The nanobody covers a largely helical surface of its target, a site-specific adenine DNA methyltransferase from Methanoculleus chikugoensis, of which this sequence may be just one domain. Much of that surface is nonpolar or aromatic, with acidic side chains along one part. Structures and outcomes throughout come from a model's predictions, and none has been measured experimentally.

Target sequence: MVNIPIPLEWTNTQDRMVELVGSMLKLHKDLHSAKTDHEKSLIQRRIDATDKRIDQLVYRLYGLTDKEIGIVEGGTK

Starting nanobody: QVQLQESGGGLVQAGGSLRLSCKASGIILRLNPTTWYRQAPGKERELVALIATRGRTVTVDSVKGRFTISRDNVQNTVYLEMNNLKPEDTAVYYCNALDLLLFRMYWGQGTQVTVSS

The predicted pose of the binder on its target:
């Protein structure tokens, strides 16, 4: 099978995903350049929050219902 | 170049276990979601399991409790551990990665899983 992707149909999700991925790239660049533990901690919290938002869009791209998303994010540890 | 290489398929008796592997190059699976799909003869390809960027996992109801998706970030590999296999699990299993920056899906070649009664 050739490695040509099957396009996803959700234009609004694609635009939002590109924005979030761009923010994630900037955050990792900022983390690499950070000089203090305080700066690194603040940047890491933003990375974690952005990562969560990306996953929310991923679940929707793959057709998870709100109930299923709630179970995945709120399930047992 | 992005490549996904599945392995670990084969013939197994009902009730048995297999572990499928999907080793990736050219794409970092820690940063991009990975899924397993399967396609039985004459049927449409269907989602089996998903591992998201943070490592949260989803499995479909038909395999819940029997299949586990996992990821090794050091080896850049995603696994599908399949237990208590049933004849209806017989299919070609495909690994898929979604590159979130390019918004492009990549597919592996597939690995055959055959479960005999």
């Amino acid at each position: 099978m050739v490695n040509i992707p099957i396009p996803l149909e959700w234009t609004n999700t694609q635009d939002r995903m590109v924005e979030l991925v761009g923010s994630m790239l900037k955050l990792h660049k900022d983390l690499h350049s950070a000089k203090t533990d305080h700066e690194k901690s603040l940047i890491q919290r933003r990375i974690d929050a952005t990562d969560k938002r990306i996953d929310q869009l991923v679940y929707r791209l793959y057709g998870l219902t709100d109930k299923e998303i709630g179970i995945v994010e709120g399930g047992t540890k | 170049q992005v490549q996904l290489q599945e392995s670990g398929g084969g013939l197994v008796q009902a009730g048995g276990s297999l572990r499928l592997s999907c080793k990736a190059s050219g794409i970092i699976l820690r940063l991009n979601p990975t899924t397993w799909y399967r396609q039985a003869p004459g049927k449409e390809r269907e989602l089996v399991a998903l591992i998201a960027t943070r490592g949260r996992t989803v499995t479909v109801d038909s395999v819940k409790g029997r299949f586990t998706i996992s990821r090794d970030n050091v080896q850049n590999t995603v696994y599908l551990e399949m237990n208590n296999l049933k004849p209806e699990d017989t299919a070609v299993y495909y690994c898929n990665a979604l590159d979130l920056l390019l918004f492009r899906m990549y597919w592996g070649q597939g690995t055959q899983v055959t479960v005999s009664s």

Both chains are numbered sequentially, without an antibody numbering scheme. At the start, CDR2 lies across the target's D51, D55, Y59 and V72, and CDR3 reaches its M17, V21 and L61. Side chains from all three CDRs and the framework gather around the target's Y62. Each candidate is one nanobody mutation made on the incumbent, the best design so far, and is judged against it.

L50F, in CDR2, is predicted to impair binding. The leucine rests against the target's Y59 and Y62, whereas with phenylalanine the model cannot place the nanobody reliably. A rigid ring may be too bulky beside the tyrosines.

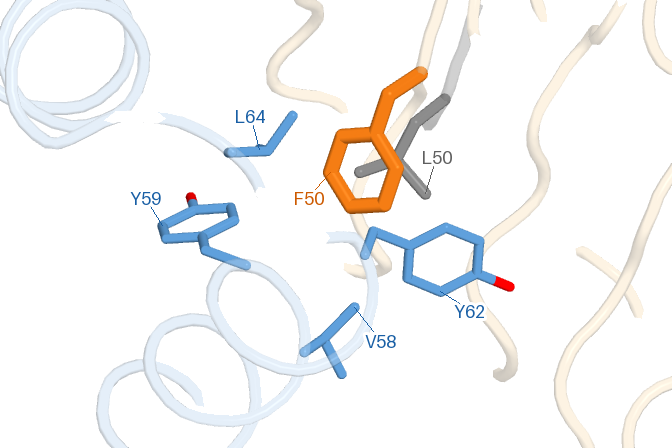
L50F, with the old side chain in gray, the new one in orange, and target residues V58, Y59, Y62 and L64 in blue. Each close-up shows one of several predicted models, with close polar atoms joined by dashes; the text counts only contacts that most of the models share.

With L100I, in CDR3, predicted affinity is higher. The leucine touches the target's M17, and isoleucine keeps that contact while reaching V21. Nearby, the binder's L98 picks up the target's L61 and Y62, and its F103 picks up T13. Moving the branch closer to the backbone seems to seat the loop better on this nonpolar patch. L100I becomes the incumbent.

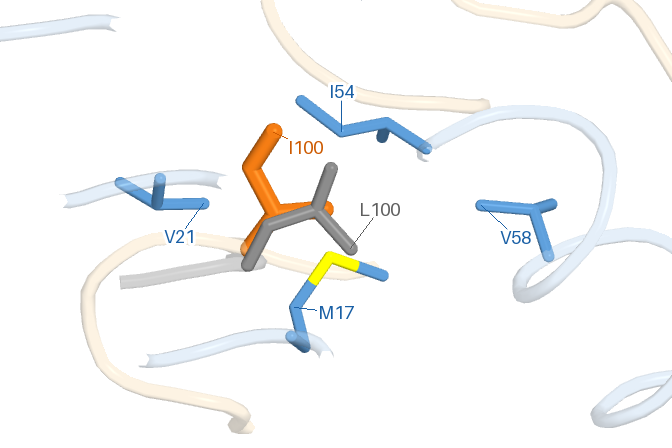
L100I beside the target's M17, V21, I54 and V58.

F103L is strongly disfavored by the calculation. This CDR3 phenylalanine lies among the target's W10, T13, Q14, M17 and L61, and the leucine variant has no dependable modelled placement. Leucine is still hydrophobic, so the ring's size or flat face probably matters.

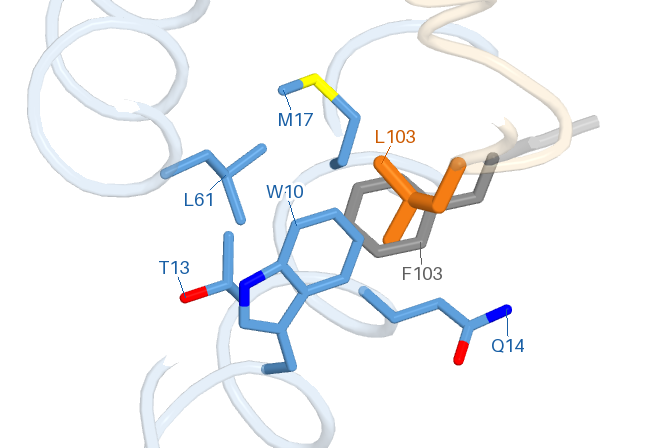
F103L among the target's W10, T13, Q14, M17 and L61.

I100Y scores far below the incumbent. Isoleucine fits against the target's M17 and V21, but tyrosine leaves the model unsure of the complex. A patch that takes leucine or isoleucine may lack room for a ring tipped with a hydroxyl.

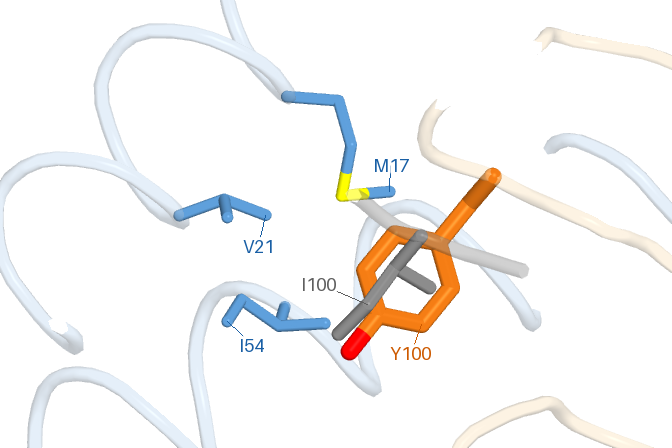
I100Y next to the target's M17, V21 and I54.

Predicted affinity decreases sharply with P33F, in CDR1. Proline touches only the target's V58, while phenylalanine spreads to D55, Y59 and Y62 as well. However, the binder's T35 and Y37 lose Y62, and its R54 fits less closely against D55. The ring appears to make its contacts at its neighbors' expense.

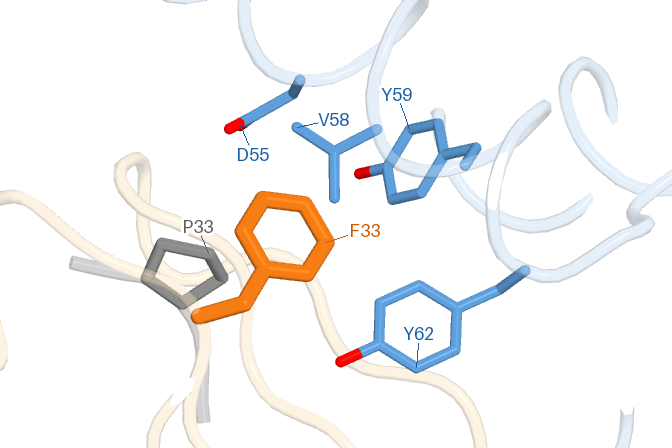
P33F with the target's D55, V58, Y59 and Y62.

For R54N, in CDR2, predicted affinity is much lower. The arginine runs along the target's D51, K52 and D55, forms salt bridges with D55 and E73, and makes a backbone hydrogen bond to D55. Asparagine is short and neutral, so it cannot supply those salt bridges, and no trustworthy arrangement of the complex emerges.

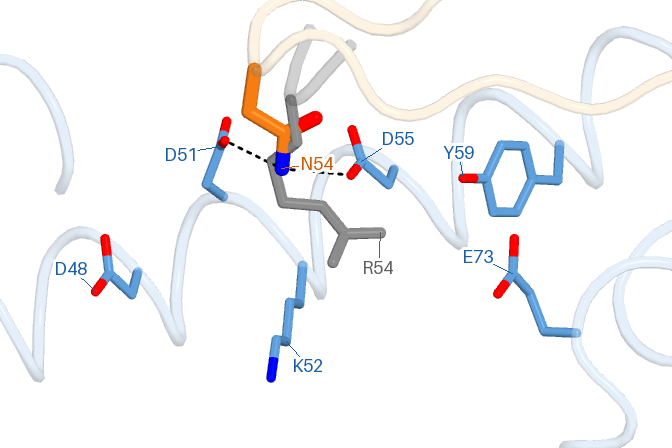
R54N near the target's D51, K52, D55 and E73.

R54M is predicted to impair binding severely. Methionine keeps much of arginine's length but contacts only the target's D51, and the nanobody shifts. The binder's T53 loses its backbone hydrogen bond to D55, A52 leaves Y59, and R56 loses its hydrogen bond to the V72 backbone. New contacts, from the binder's L47 to Y62 and L64 and from its V58 to Y59, apparently cannot compensate.

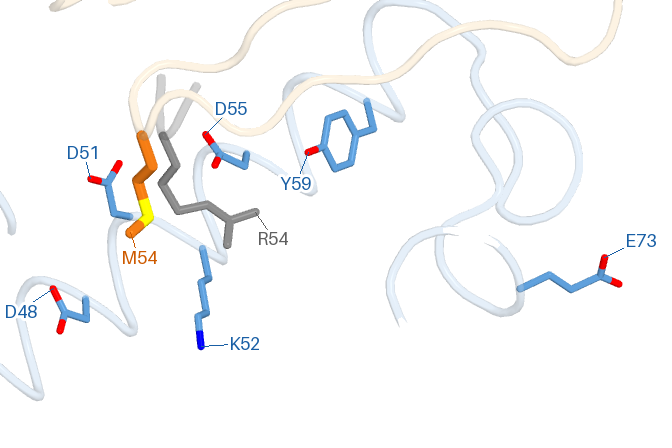
R54M alongside the target's D51, K52, D55 and E73.

The calculation also heavily disfavors R54Y. Like methionine, tyrosine retains only the target's D51, and the same neighboring contacts are gained and lost. Such different side chains giving the same pattern suggests that the cause is the missing arginine, whose charge and reach suit these carboxylates.

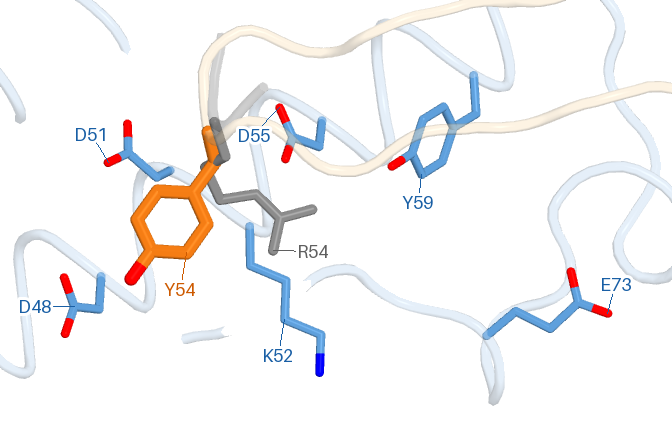
R54Y shown with the target's D51, K52, D55 and E73.

V58A, in the binder's CDR2, leaves predicted affinity essentially unchanged. Valine sits against the target's L64 and V72, which alanine only grazes, and the binder's L98 slips off Y62. The valine's contacts seem to be worth little. The incumbent stays.

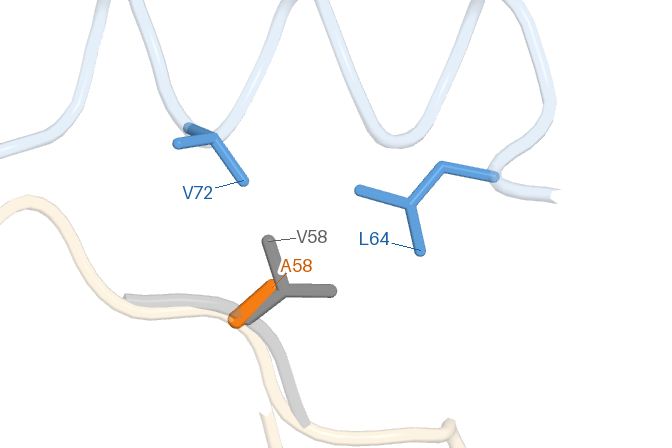
The binder's V58A opposite the target's L64 and V72.

With F103T, predicted affinity falls steeply. A small, partly polar side chain replaces the ring that spans the target's W10, M17 and L61, and the model settles on no convincing complex. Threonine presumably leaves much of that hydrophobic surface uncovered.

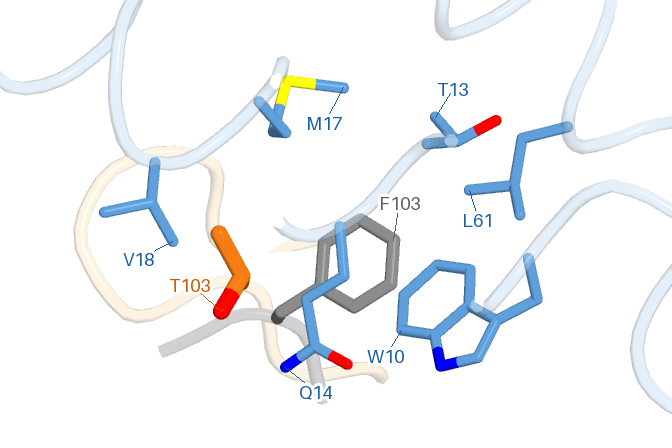
F103T facing the target's W10, T13, Q14, M17 and L61.

P33T scores well below the incumbent. Threonine keeps proline's contact with the target's V58 and adds Y62. The binder's L98 also reaches the target's V58, and its W107 touches V2 and hydrogen bonds to that residue's backbone. These gains do not explain the result. Since both phenylalanine and threonine fare badly, proline may matter for the way it constrains CDR1.

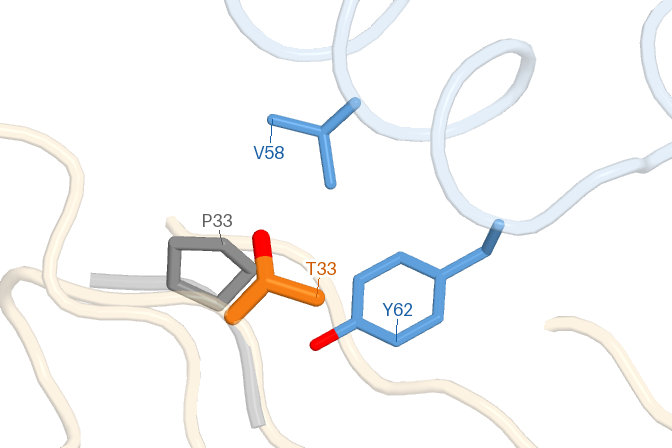
P33T beside the target's V58 and Y62.

L101R, in CDR3, is predicted to improve binding. The incumbent's leucine only brushes the target's V21, while arginine makes fuller contact with it. No salt bridge appears, so a plausible reading is that the long aliphatic stem lies on the valine and the charged tip stays in water. The mutation joins L100I in the incumbent.

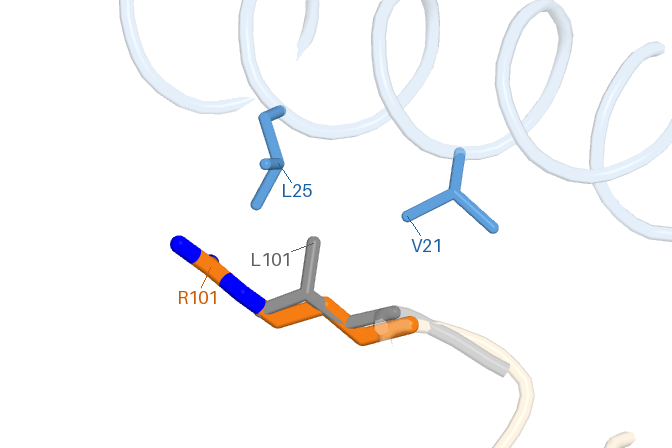
L101R near the target's V21 and L25.

F103S brings a large decrease in predicted affinity. Serine offers almost nothing to replace the ring's contacts with the target's W10, T13, Q14, M17 and L61. As with leucine and threonine, the nanobody's position becomes uncertain.

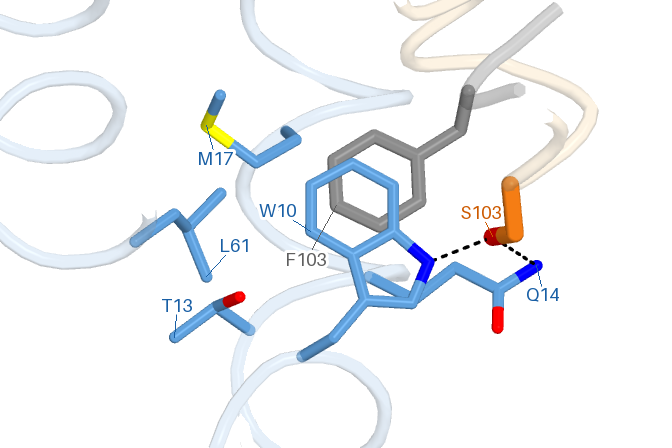
F103S set against the target's W10, T13, Q14, M17 and L61.

Predicted affinity is far lower for F103V too. Here the model does place the nanobody, with valine touching the target's W10, Q14 and M17 but missing T13 and L61. The binder's L98 also loses L61, and its R56 fits less closely against E73. Polar or not, these smaller replacements seem unable to span the site as phenylalanine does.

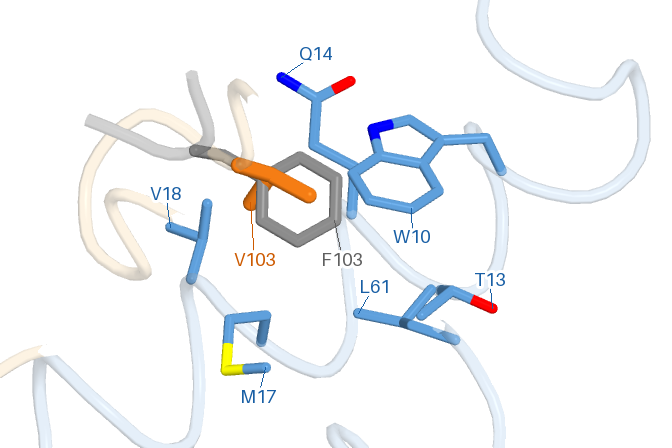
F103V amid the target's W10, T13, Q14, M17 and L61.

L98V, in CDR3, scores far below the incumbent. Valine contacts the target's L61 and Y62 just as leucine does, so the direct partners explain little. Around it, the binder's M105 loses Y62 while P33 gains it, and R56 loosens against E73. The shorter side chain may disturb how the loops share that tyrosine.

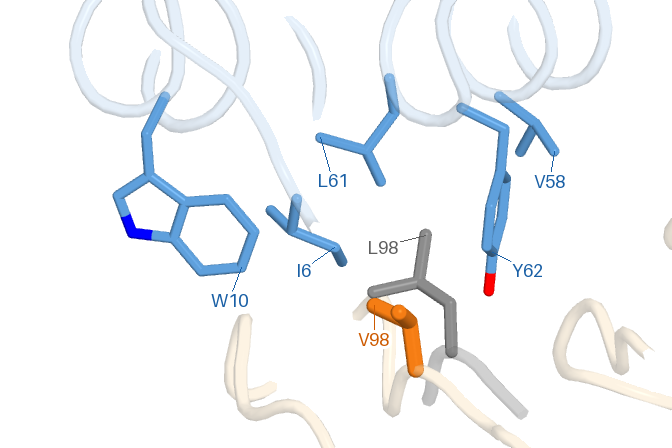
L98V with the target's W10, V58, L61 and Y62.

R54N, now made on the incumbent carrying L101R, is again predicted to impair binding greatly. This time there is a complex to inspect, in which asparagine hydrogen bonds to the target's D51 and D55. The binder's R56 takes up a salt bridge with D55, and its L47 and V58 gain L64 and Y59 respectively. Yet arginine's bridge to E73 is gone, the binder's A52 leaves D55 and Y59, and T53 loses its backbone hydrogen bond. Neutral hydrogen bonds appear to be a poor substitute for arginine's hold on this region.

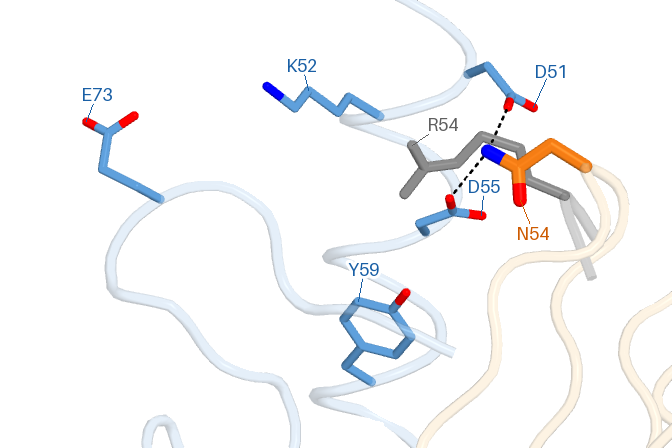
R54N among the target's D51, K52, D55, Y59 and E73.

The calculation strongly disfavors L50K. Lysine puts a charge where leucine meets the target's Y59 and Y62, and no reliable placement results. Burying that charge is probably costly. Taken with L50F, this suggests a site that needs both a nonpolar side chain and the right shape.

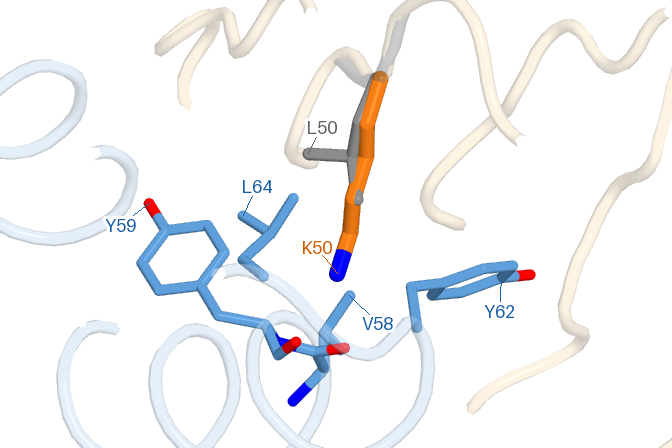
L50K laid onto the earlier design's pose, with the target's V58, Y59, Y62 and L64.

Predicted affinity increases with the binder's V58L. Leucine keeps valine's contacts with the target's L64 and V72 and extends to E68 and I71. This fits the indifference to alanine: valine may be too short to gain much from a hydrophobic patch that leucine can cover. V58L is carried into the incumbent.

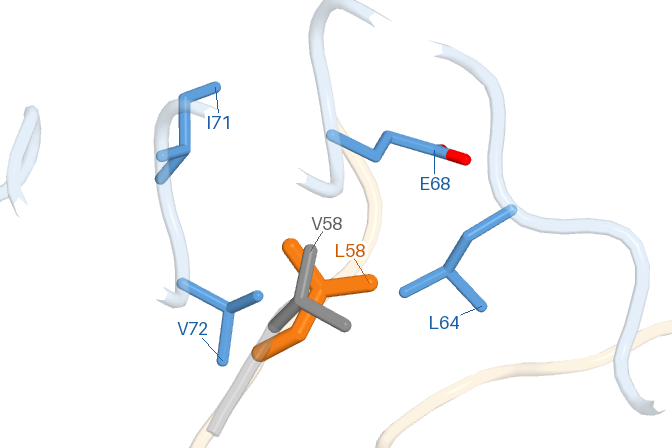
The binder's V58L beside the target's L64, E68, I71 and V72.

A52M, in CDR2, scores below the incumbent. Alanine lies against the target's D55 and Y59, and methionine adds the target's V58. The binder's L98 reaches that valine too, and its R54 gains a salt bridge with D51. Against this, the binder's L50 loses Y59, Y37 loses I4, and T53 loses its backbone hydrogen bond to D55. The longer side chain probably pries a close-fitting region apart, and the mutation is not kept.

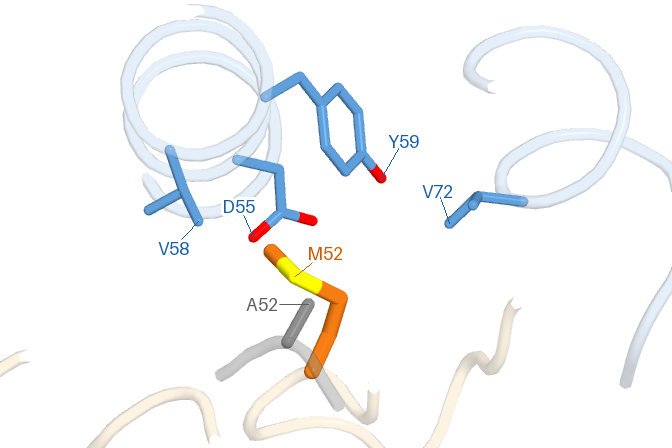
A52M next to the target's D55, V58, Y59 and V72.

The best design overall carries V58L, L100I and L101R. Its predicted affinity is much higher than the starting nanobody's, although the modelled interface is only moderately confident.

Final nanobody: QVQLQESGGGLVQAGGSLRLSCKASGIILRLNPTTWYRQAPGKERELVALIATRGRTLTVDSVKGRFTISRDNVQNTVYLEMNNLKPEDTAVYYCNALDIRLFRMYWGQGTQVTVSS

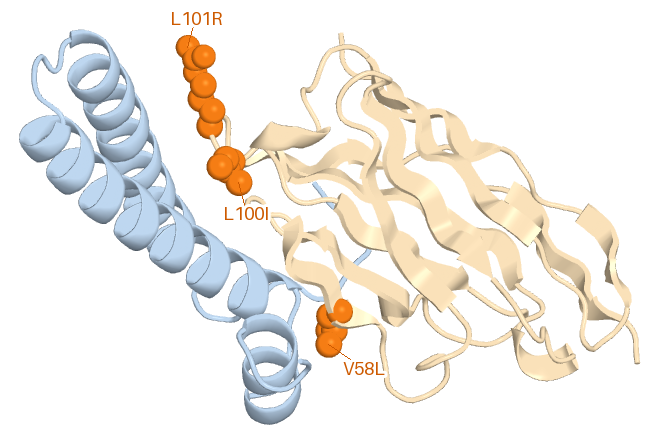
The whole final complex, with the target in pale blue, the nanobody in pale orange, and the side chains that differ from the start as orange spheres.

On this target, the predictions favor a binder that pairs a charged anchor with closely fitted hydrophobic side chains. The anchor is the binder's R54, bridging the target's D55 and E73, supported by hydrogen bonds from T53 and a salt bridge from R56. In CDR3 they favor phenylalanine at 103, spanning the target's W10, T13, Q14, M17 and L61. Around the target's V58, Y59 and Y62, they favor keeping the binder's P33, L50, A52 and L98. The binder's T35, Y37, N96 and M105 also contact Y62, but their preferences are untested.

The predicted gains come from fuller coverage of nonpolar patches on either side: leucine at binder position 58 for the target's L64, I71 and V72, isoleucine at 100 for M17 and V21, and arginine at 101 lying against V21. The calculations argue against neutral replacements at binder position 54, smaller side chains at 98 or 103, added bulk at 33, 50, 52 or 100, a charge at 50, and even a modest substitute for the proline at 33. They give little reason to prize an extra contact that displaces those its neighbors already make.